# Substitutions in a minibinder against a Zn-ribbon domain-containing OB-fold protein

The target is a bacterial Zn-ribbon domain-containing OB-fold protein.

Target sequence: MGGRPGRVSASSSSLEPRARRPIVPFLRLPERGEPHLVGQRCQGCGAVYLSSRRACSRCFAQGPFEEIPLSRRGALWVYSIVHQSSPGVPVPYVVGVVDLPEGVAVRCNIIDVAPDPARLRFGMPVEMTTAVSQQDREGNDVVAFYFRPVER

Starting binder, the first template: MSFSEFISTVNKILGDYEKKFSKTGSLKKKEEYLREALREMKYLASQNGYSLEDFEDPIEDFVNHMHPAGFAFDYEEIMEILEEVN

In silico complex, binder last:
Amino acid sequence: MGGRPGRVSASSSSLEPRARRPIVPFLRLPERGEPHLVGQRCQGCGAVYLSSRRACSRCFAQGPFEEIPLSRRGALWVYSIVHQSSPGVPVPYVVGVVDLPEGVAVRCNIIDVAPDPARLRFGMPVEMTTAVSQQDREGNDVVAFYFRPVER
Amino acid sequence: MSFSEFISTVNKILGDYEKKFSKTGSLKKKEEYLREALREMKYLASQNGYSLEDFEDPIEDFVNHMHPAGFAFDYEEIMEILEEVN
């Protein structure tokens, strides 16, 4: 049950803070080892997706899908430099699509690089990093993932 | 409506919410607009024989779409709110 309007704490008498919550389910935050993304691999044809699916878009099989860990390194396929965003969001920032070796594309911020076309190129090697991006309505740390140039 | 049409309509509802989200800095208003969108989605599912599990993919995709711009809610939080709304 989520939080209720008008409460300082999100639930009954007090909140029990959670250690860390991932921004999306395909971001895994193991107690041991590095944070990573997971994909869903169609066992019929090998196509990989970031989210669960009822059927494979490539071969149309209705499963099974295997959860696989995804590489923490990839290539920046395309990017945009965003100059206008919601009130309170600092601009400019870089949004990109990263191709991972497993054949899946991931949209995310590209960080630790100046938001300048002279500093970005299509195909440049990038690596995943994570950070607390915000706190949720219960006060838990929310961890998001980002990609950054391998040579920063 | 078909599943394809259902998902298309869900994505339209979420897109309309994104526009409202983008116009306010208030977390309270962002949550109010989210609840309105989720109620509409839940009603749509109930009228067409779909379940809350059918929202998992479009919601996960939406959160991932929004997070480069500092979206205020994580996936689990939205799914919790979805269960709460009528």
């Amino acid at each position: 049950m989520g939080g209720r309007p008008g409460r300082v704490s999100a639930s009954s008498s007090s909140l029990e803070p959670r250690a860390r919550r991932p921004i999306v389910p395909f971001l895994r935050l193991p107690e041991r080892g590095e944070p990573h993304l997971v994909g869903q691999r169609c066992q019929g044809c090998g196509a990989v997706y970031l989210s669960s699916r009822r059927a494979c878009s490539r071969c149309f099989a209705q499963g099974p899908f295997e959860e696989i860990p995804l590489s923490r390194r990839g290539a920046l396929w395309v990017y945009s430099i965003v100059h206008q965003s919601s009130p309170g969001v600092p601009v400019p920032y870089v949004v990109g699509v990263v191709d991972l070796p497993e054949g899946v594309a991931v949209r995310c911020n590209i960080i630790d690089v100046a938001p300048d076309p002279a500093r970005l190129r299509f195909g440049m090697p990038v690596e995943m990093t994570t950070a607390v991006s915000q706190q949720d309505r219960e006060g838990n740390d929310v961890v998001a993932f980002y990609f950054r140039p391998v040579e920063r | 409506m078909s599943f394809s049409e259902f998902i298309s309509t869900v994505n339209k509802i979420l897109g309309d919410y994104e526009k409202k989200f983008s116009k306010t800095g208030s977390l309270k208003k962002k949550e109010e607009y989210l609840r309105e969108a989720l109620r509409e989605m839940k009603y749509l599912a109930s009228q067409n024989g779909y379940s809350l599990e059918d929202f998992e993919d479009p919601i996960e995709d939406f959160v991932n779409h929004m997070h480069p711009a500092g979206f205020a809610f994580d996936y689990e939080e939205i799914m919790e709110i979805l269960e709460e709304v009528n």

All structures and binding outcomes here are computed predictions, not laboratory measurements.

1. What happens with E to I at binder position 84, where the glutamate forms a salt bridge with target R137? Predicted affinity falls, and the template is kept. The variant cannot be placed reliably on the target. Isoleucine has no charge to pair with arginine, which is the likely cost.

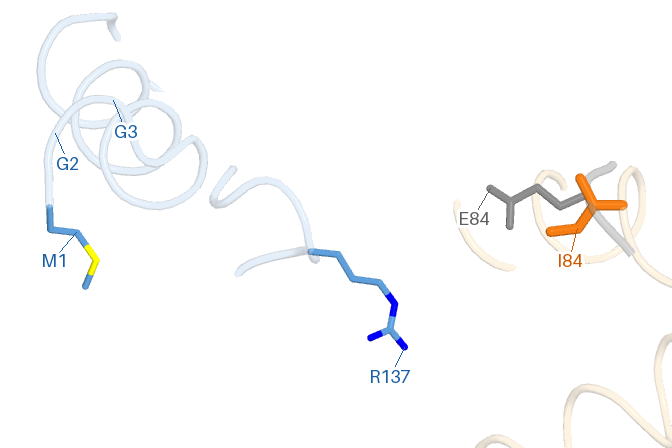
E to I at position 84 near target R137, with the old side chain gray, the new one orange and target residues blue. Dashes in these pictures mark polar contacts in a single prediction; some don't hold up in repeat predictions, and the text doesn't count them.

2. How does the binder respond to E to F at position 31 with E to K at position 80? Binder E31 pairs with target R137, while E80 pairs with target R21 and lies near the like-charged target E138. The variant scores below the template. Its binding geometry is uncertain, but removing two acids that face arginines plausibly outweighs any relief near E138.

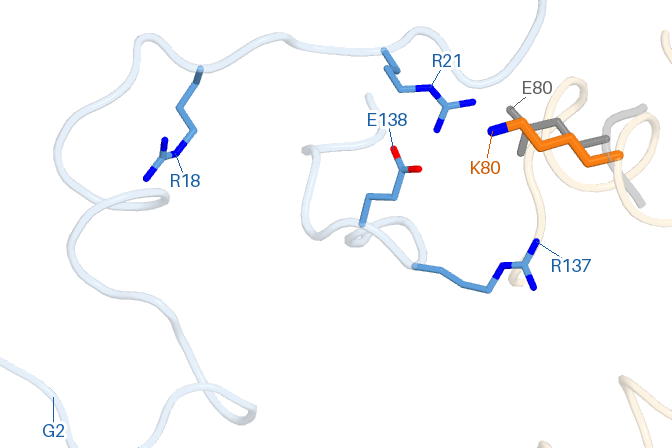
E to K at position 80, with target R21, R137 and E138.

3. What follows from E to D at position 76 and I to S at position 81? In the binder's fourth helix, E76 forms a salt bridge with target R21, and I81 rests against target R137. This is a far poorer predicted binder, with no dependable placement. The shorter side chains may fail to reach their partners, though their effects cannot be separated.

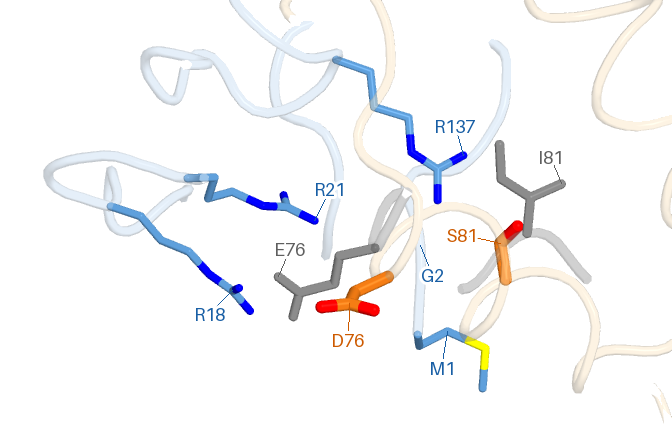
E to D at position 76 and I to S at position 81, overlaid on the template's pose near target R21 and R137.

4. What about F to W at position 3 with F to D at position 73? Binder F3 lies against target R54, and F73, in a loop, only grazes target Q134. Predicted affinity falls sharply, and the complex is poorly defined. Tryptophan may fit badly, or the loop may need F73 to hold its shape.

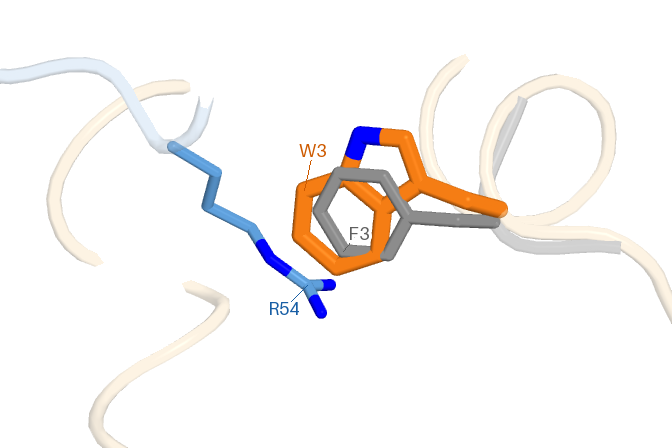
F to W at position 3, overlaid on the template's pose beside target R54.

5. Does E to Q at position 76 matter, given the glutamate's salt bridge with target R21? The substitution is predicted to be neutral and is not carried forward. Glutamine still lies against R21, suggesting that a charge is dispensable here.

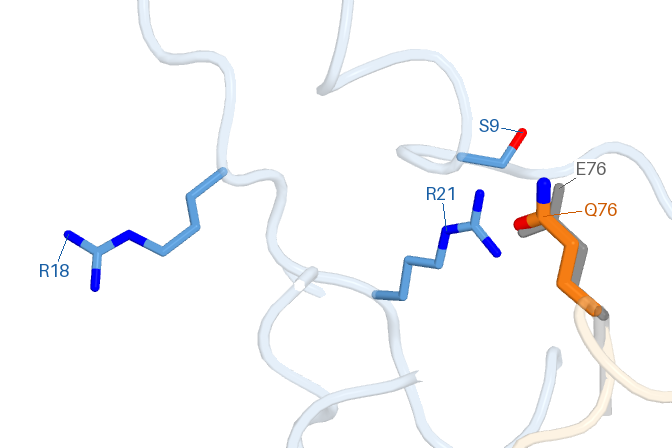
E to Q at position 76, with target R18 and R21.

6. How does E to L at position 84 fare, replacing the acid that pairs with target R137? The variant scores far below the template and has no trustworthy pose. Both hydrophobic replacements tried here lose ground, which points to the salt bridge, although the contacts do not explain why leucine costs more.

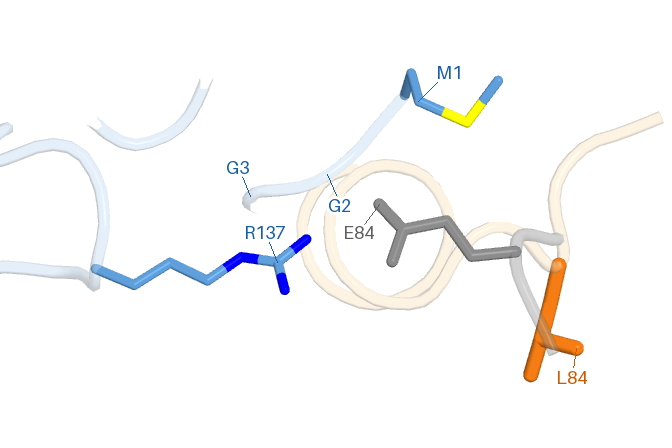
E to L at position 84, overlaid on the template's pose near target R137.

7. What comes of H to M at position 67 with E to Y at position 76? Binder H67 touches target I23, and E76 pairs with target R21. The modelled interaction gets much stronger, and this variant becomes the template. M67 reaches target F145 as well as I23, while Y76 settles against target P22. Better nonpolar packing probably outweighs the loss of salt bridges from binder positions 31 and 76 and of a hydrogen bond from binder H65 to target R107. Neither substitution can be credited alone.

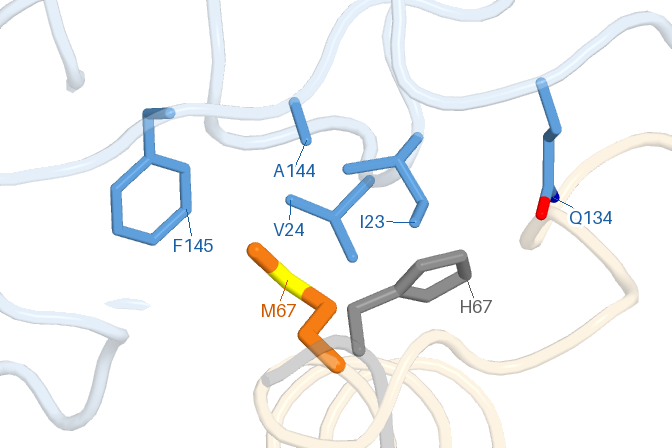
H to M at position 67, with target I23, A144 and F145.

8. What does D to Q at position 57 do, where the aspartate in the third helix touches and hydrogen-bonds to target S52? Predicted affinity rises, and Q57 joins the template. It contacts both S52 and R53 of the target. Nearby, binder E60 leaves target F26 to hydrogen-bond with S52, and binder D61 gains a hydrogen bond to target S51. The longer side chain may let the helix sit better against this polar loop.

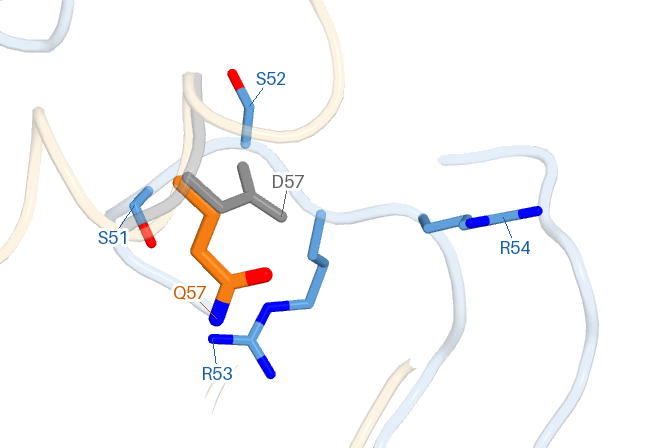
D to Q at position 57, with target S51, S52, R53 and R54.

9. How do G to L at position 25 and P to N at position 68 compare with the template? Binder G25 brushes target P87, while P68 nestles against target V95 and C108 and makes a backbone hydrogen bond to target N109. The pair is predicted to be deleterious. L25 now meets P87, and N68 hydrogen-bonds to the target backbone at R107 and N109. Despite these and other new contacts, binder M67 loses target F145, and binder H65 loses its backbone bond to R107. Perhaps the loops depend on proline's rigidity or glycine's freedom.

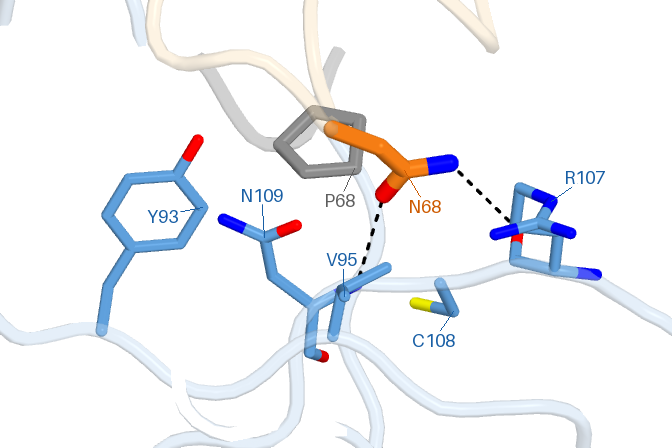
P to N at position 68, with target V95, R107, C108 and N109.

10. What is the effect of A to I at position 72, whose backbone hydrogen-bonds to target Q134? Predicted affinity is essentially unchanged, so alanine stays. Isoleucine makes the same backbone bond, and its extra bulk appears to add nothing.

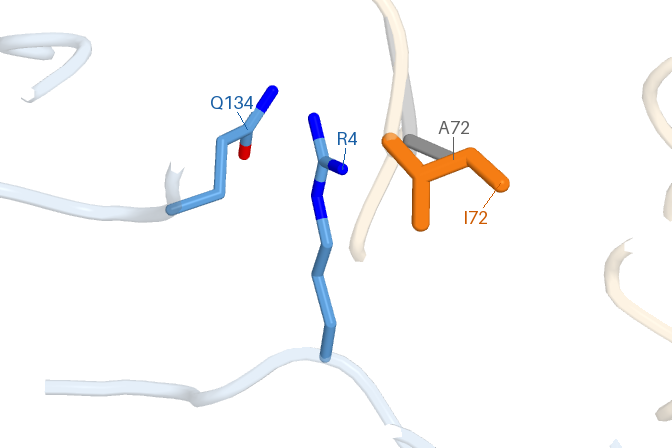
A to I at position 72, with target R4 and Q134.

11. Where do Q to E at position 57 and H to Y at position 65 lead? Binder Q57 contacts target S52 and R53, and in this template H65 hydrogen-bonds to target R107 through both backbone and side chain. The variant scores about level with the template, which is retained. E57 gains a salt bridge with R53, while Y65 keeps the backbone bond but trades the side-chain bond for packing. The effects may both be small, or they may cancel.

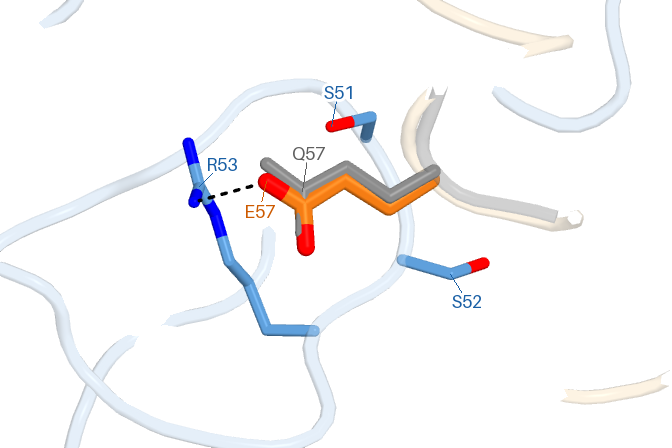
Q to E at position 57, with target S51, S52 and R53.

12. What results from A to I at position 69 with D to W at position 74? Binder A69 lightly contacts target S85, V89 and Y93, and D74 sits against target I23 and V142, near the like-charged target D136. The modelled interaction gets much weaker, and no reliable arrangement emerges. One or both larger side chains may crowd the binder's loop.

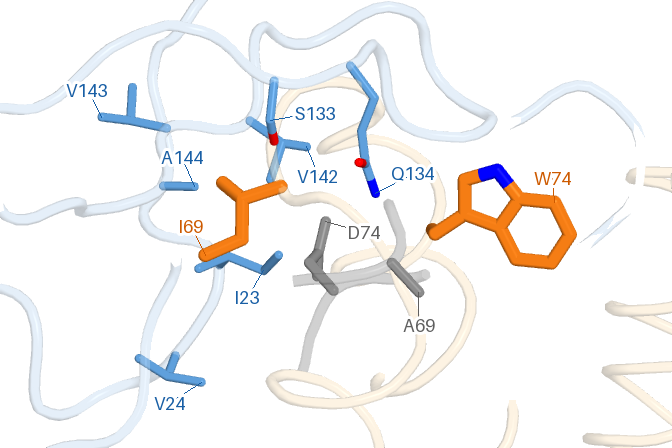
A to I at position 69 and D to W at position 74, overlaid on the template's pose with target I23, Q134 and V142.

13. And D to E at position 74 alone, at the same site against target I23 and V142? This is a poorer predicted binder than the template. Glutamate keeps those contacts, remains near target D136 and adds a salt bridge with target R21. The contacts do not explain the decline, though the site may prefer a short side chain.

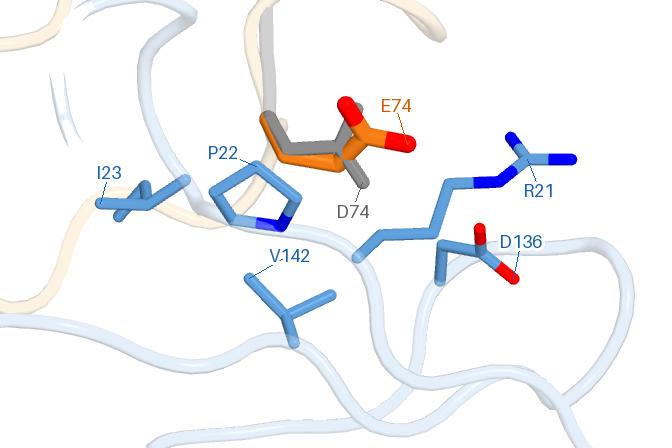
D to E at position 74, with target R21, I23, D136 and V142.

14. What happens with D to M at position 74 and E to I at position 77? Both acids lie near target D136, with D74 touching target I23 and V142, and E77 hydrogen-bonding to the backbone of target R137. Predicted affinity falls steeply, leaving the pose uncertain. Losing that hydrogen bond or lengthening residue 74 may cost more than easing the charge repulsion returns.

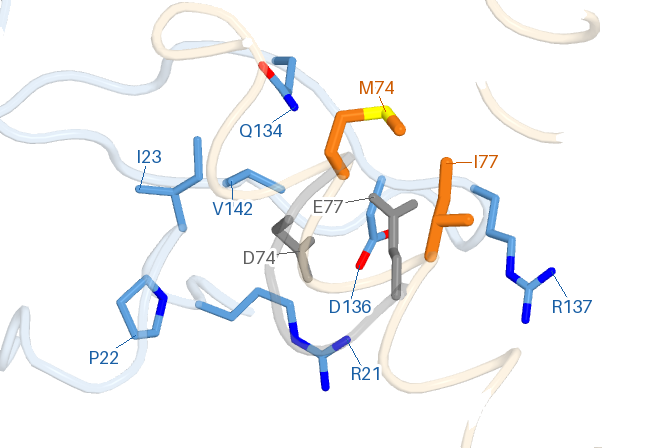
D to M at position 74 and E to I at position 77, overlaid on the template's pose with target I23, D136, R137 and V142.

15. How does the binder take E to Q at position 31 with E to P at position 80? In this template E31 only skims target R137, while E80 forms a salt bridge with it. The pair is predicted to be strongly deleterious, and the new contacts cannot be assigned. Proline removes the charge and probably distorts the fourth helix, though its effect is not isolated.

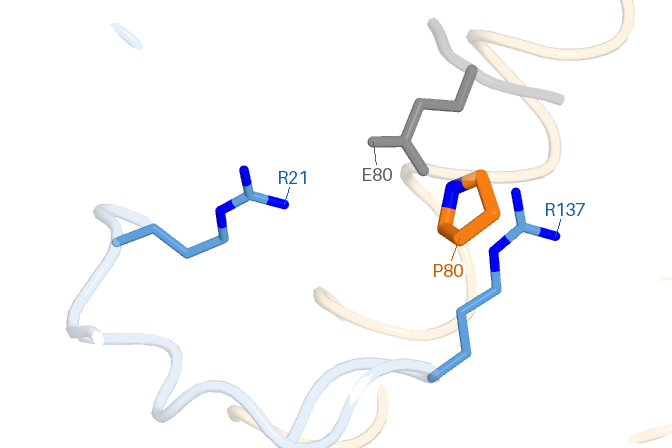
E to P at position 80, overlaid on the template's pose with target R21 and R137.

16. What do F to Y at position 21 and S to M at position 22 bring? In the binder's first helix, F21 has no lasting target contact, and the S22 backbone hydrogen-bonds to target S86. The variant scores above the template and replaces it. M22 lies along target S85 and S86, while Y21 just reaches S86. Binder K30 gains a hydrogen bond to S86, and M67 adds contacts with target C108 and A144. Broader packing is the likely benefit, but the credit belongs to the pair.

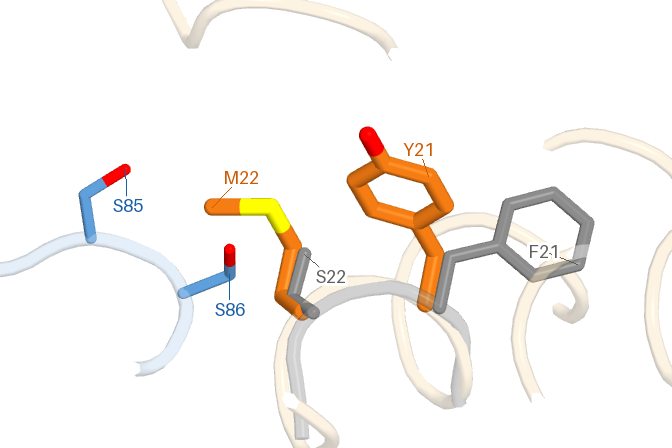
F to Y at position 21 and S to M at position 22, with target S85 and S86.

The best design overall is variant 16, which carries Y21, M22, Q57, M67 and Y76. It is a far better predicted binder than the start, and its interface is modelled with confidence.

Final sequence: MSFSEFISTVNKILGDYEKKYMKTGSLKKKEEYLREALREMKYLASQNGYSLEDFEQPIEDFVNHMMPAGFAFDYYEIMEILEEVN

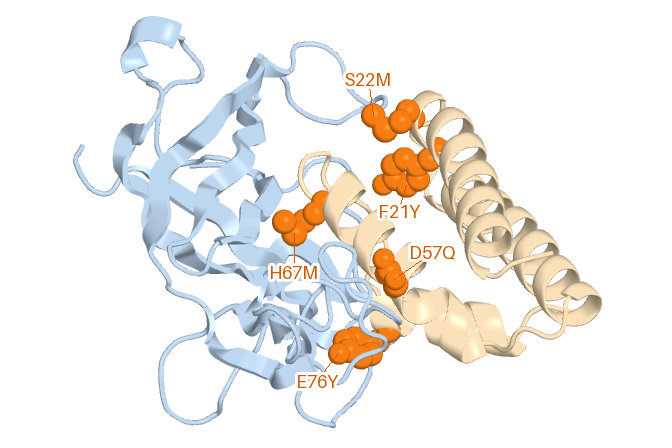
The whole final complex, with the target pale blue, the binder pale orange and side chains that differ from the start as orange spheres.

At the center of the interface, the predictions favor nonpolar and aromatic side chains. Binder M67 meets target I23, C108, A144 and F145, binder P68 meets target V95 and C108, and binder Y76 meets target P22 and P25. Binder V63 and Y75 extend this surface, though neither is varied. Backbone hydrogen bonds from binder positions 65, 68, 71, 72 and 75 tie it to the target.

Around that center, the predictions favor a longer polar side chain such as Q57 at target S52 and R53, the pair Y21 and M22 near target S85 and S86, and acids facing target R137. The case for an acid is clearest at position 84 and only suggestive at 80, while position 76 needs no charge.

They disfavor aliphatic residues at binder position 84 and side chains longer than aspartate at 74. Paired substitutions also caution against proline in the fourth helix, added bulk at 69, and replacing F3, G25, P68, F73, E77 or I81, although they cannot show which partner is responsible.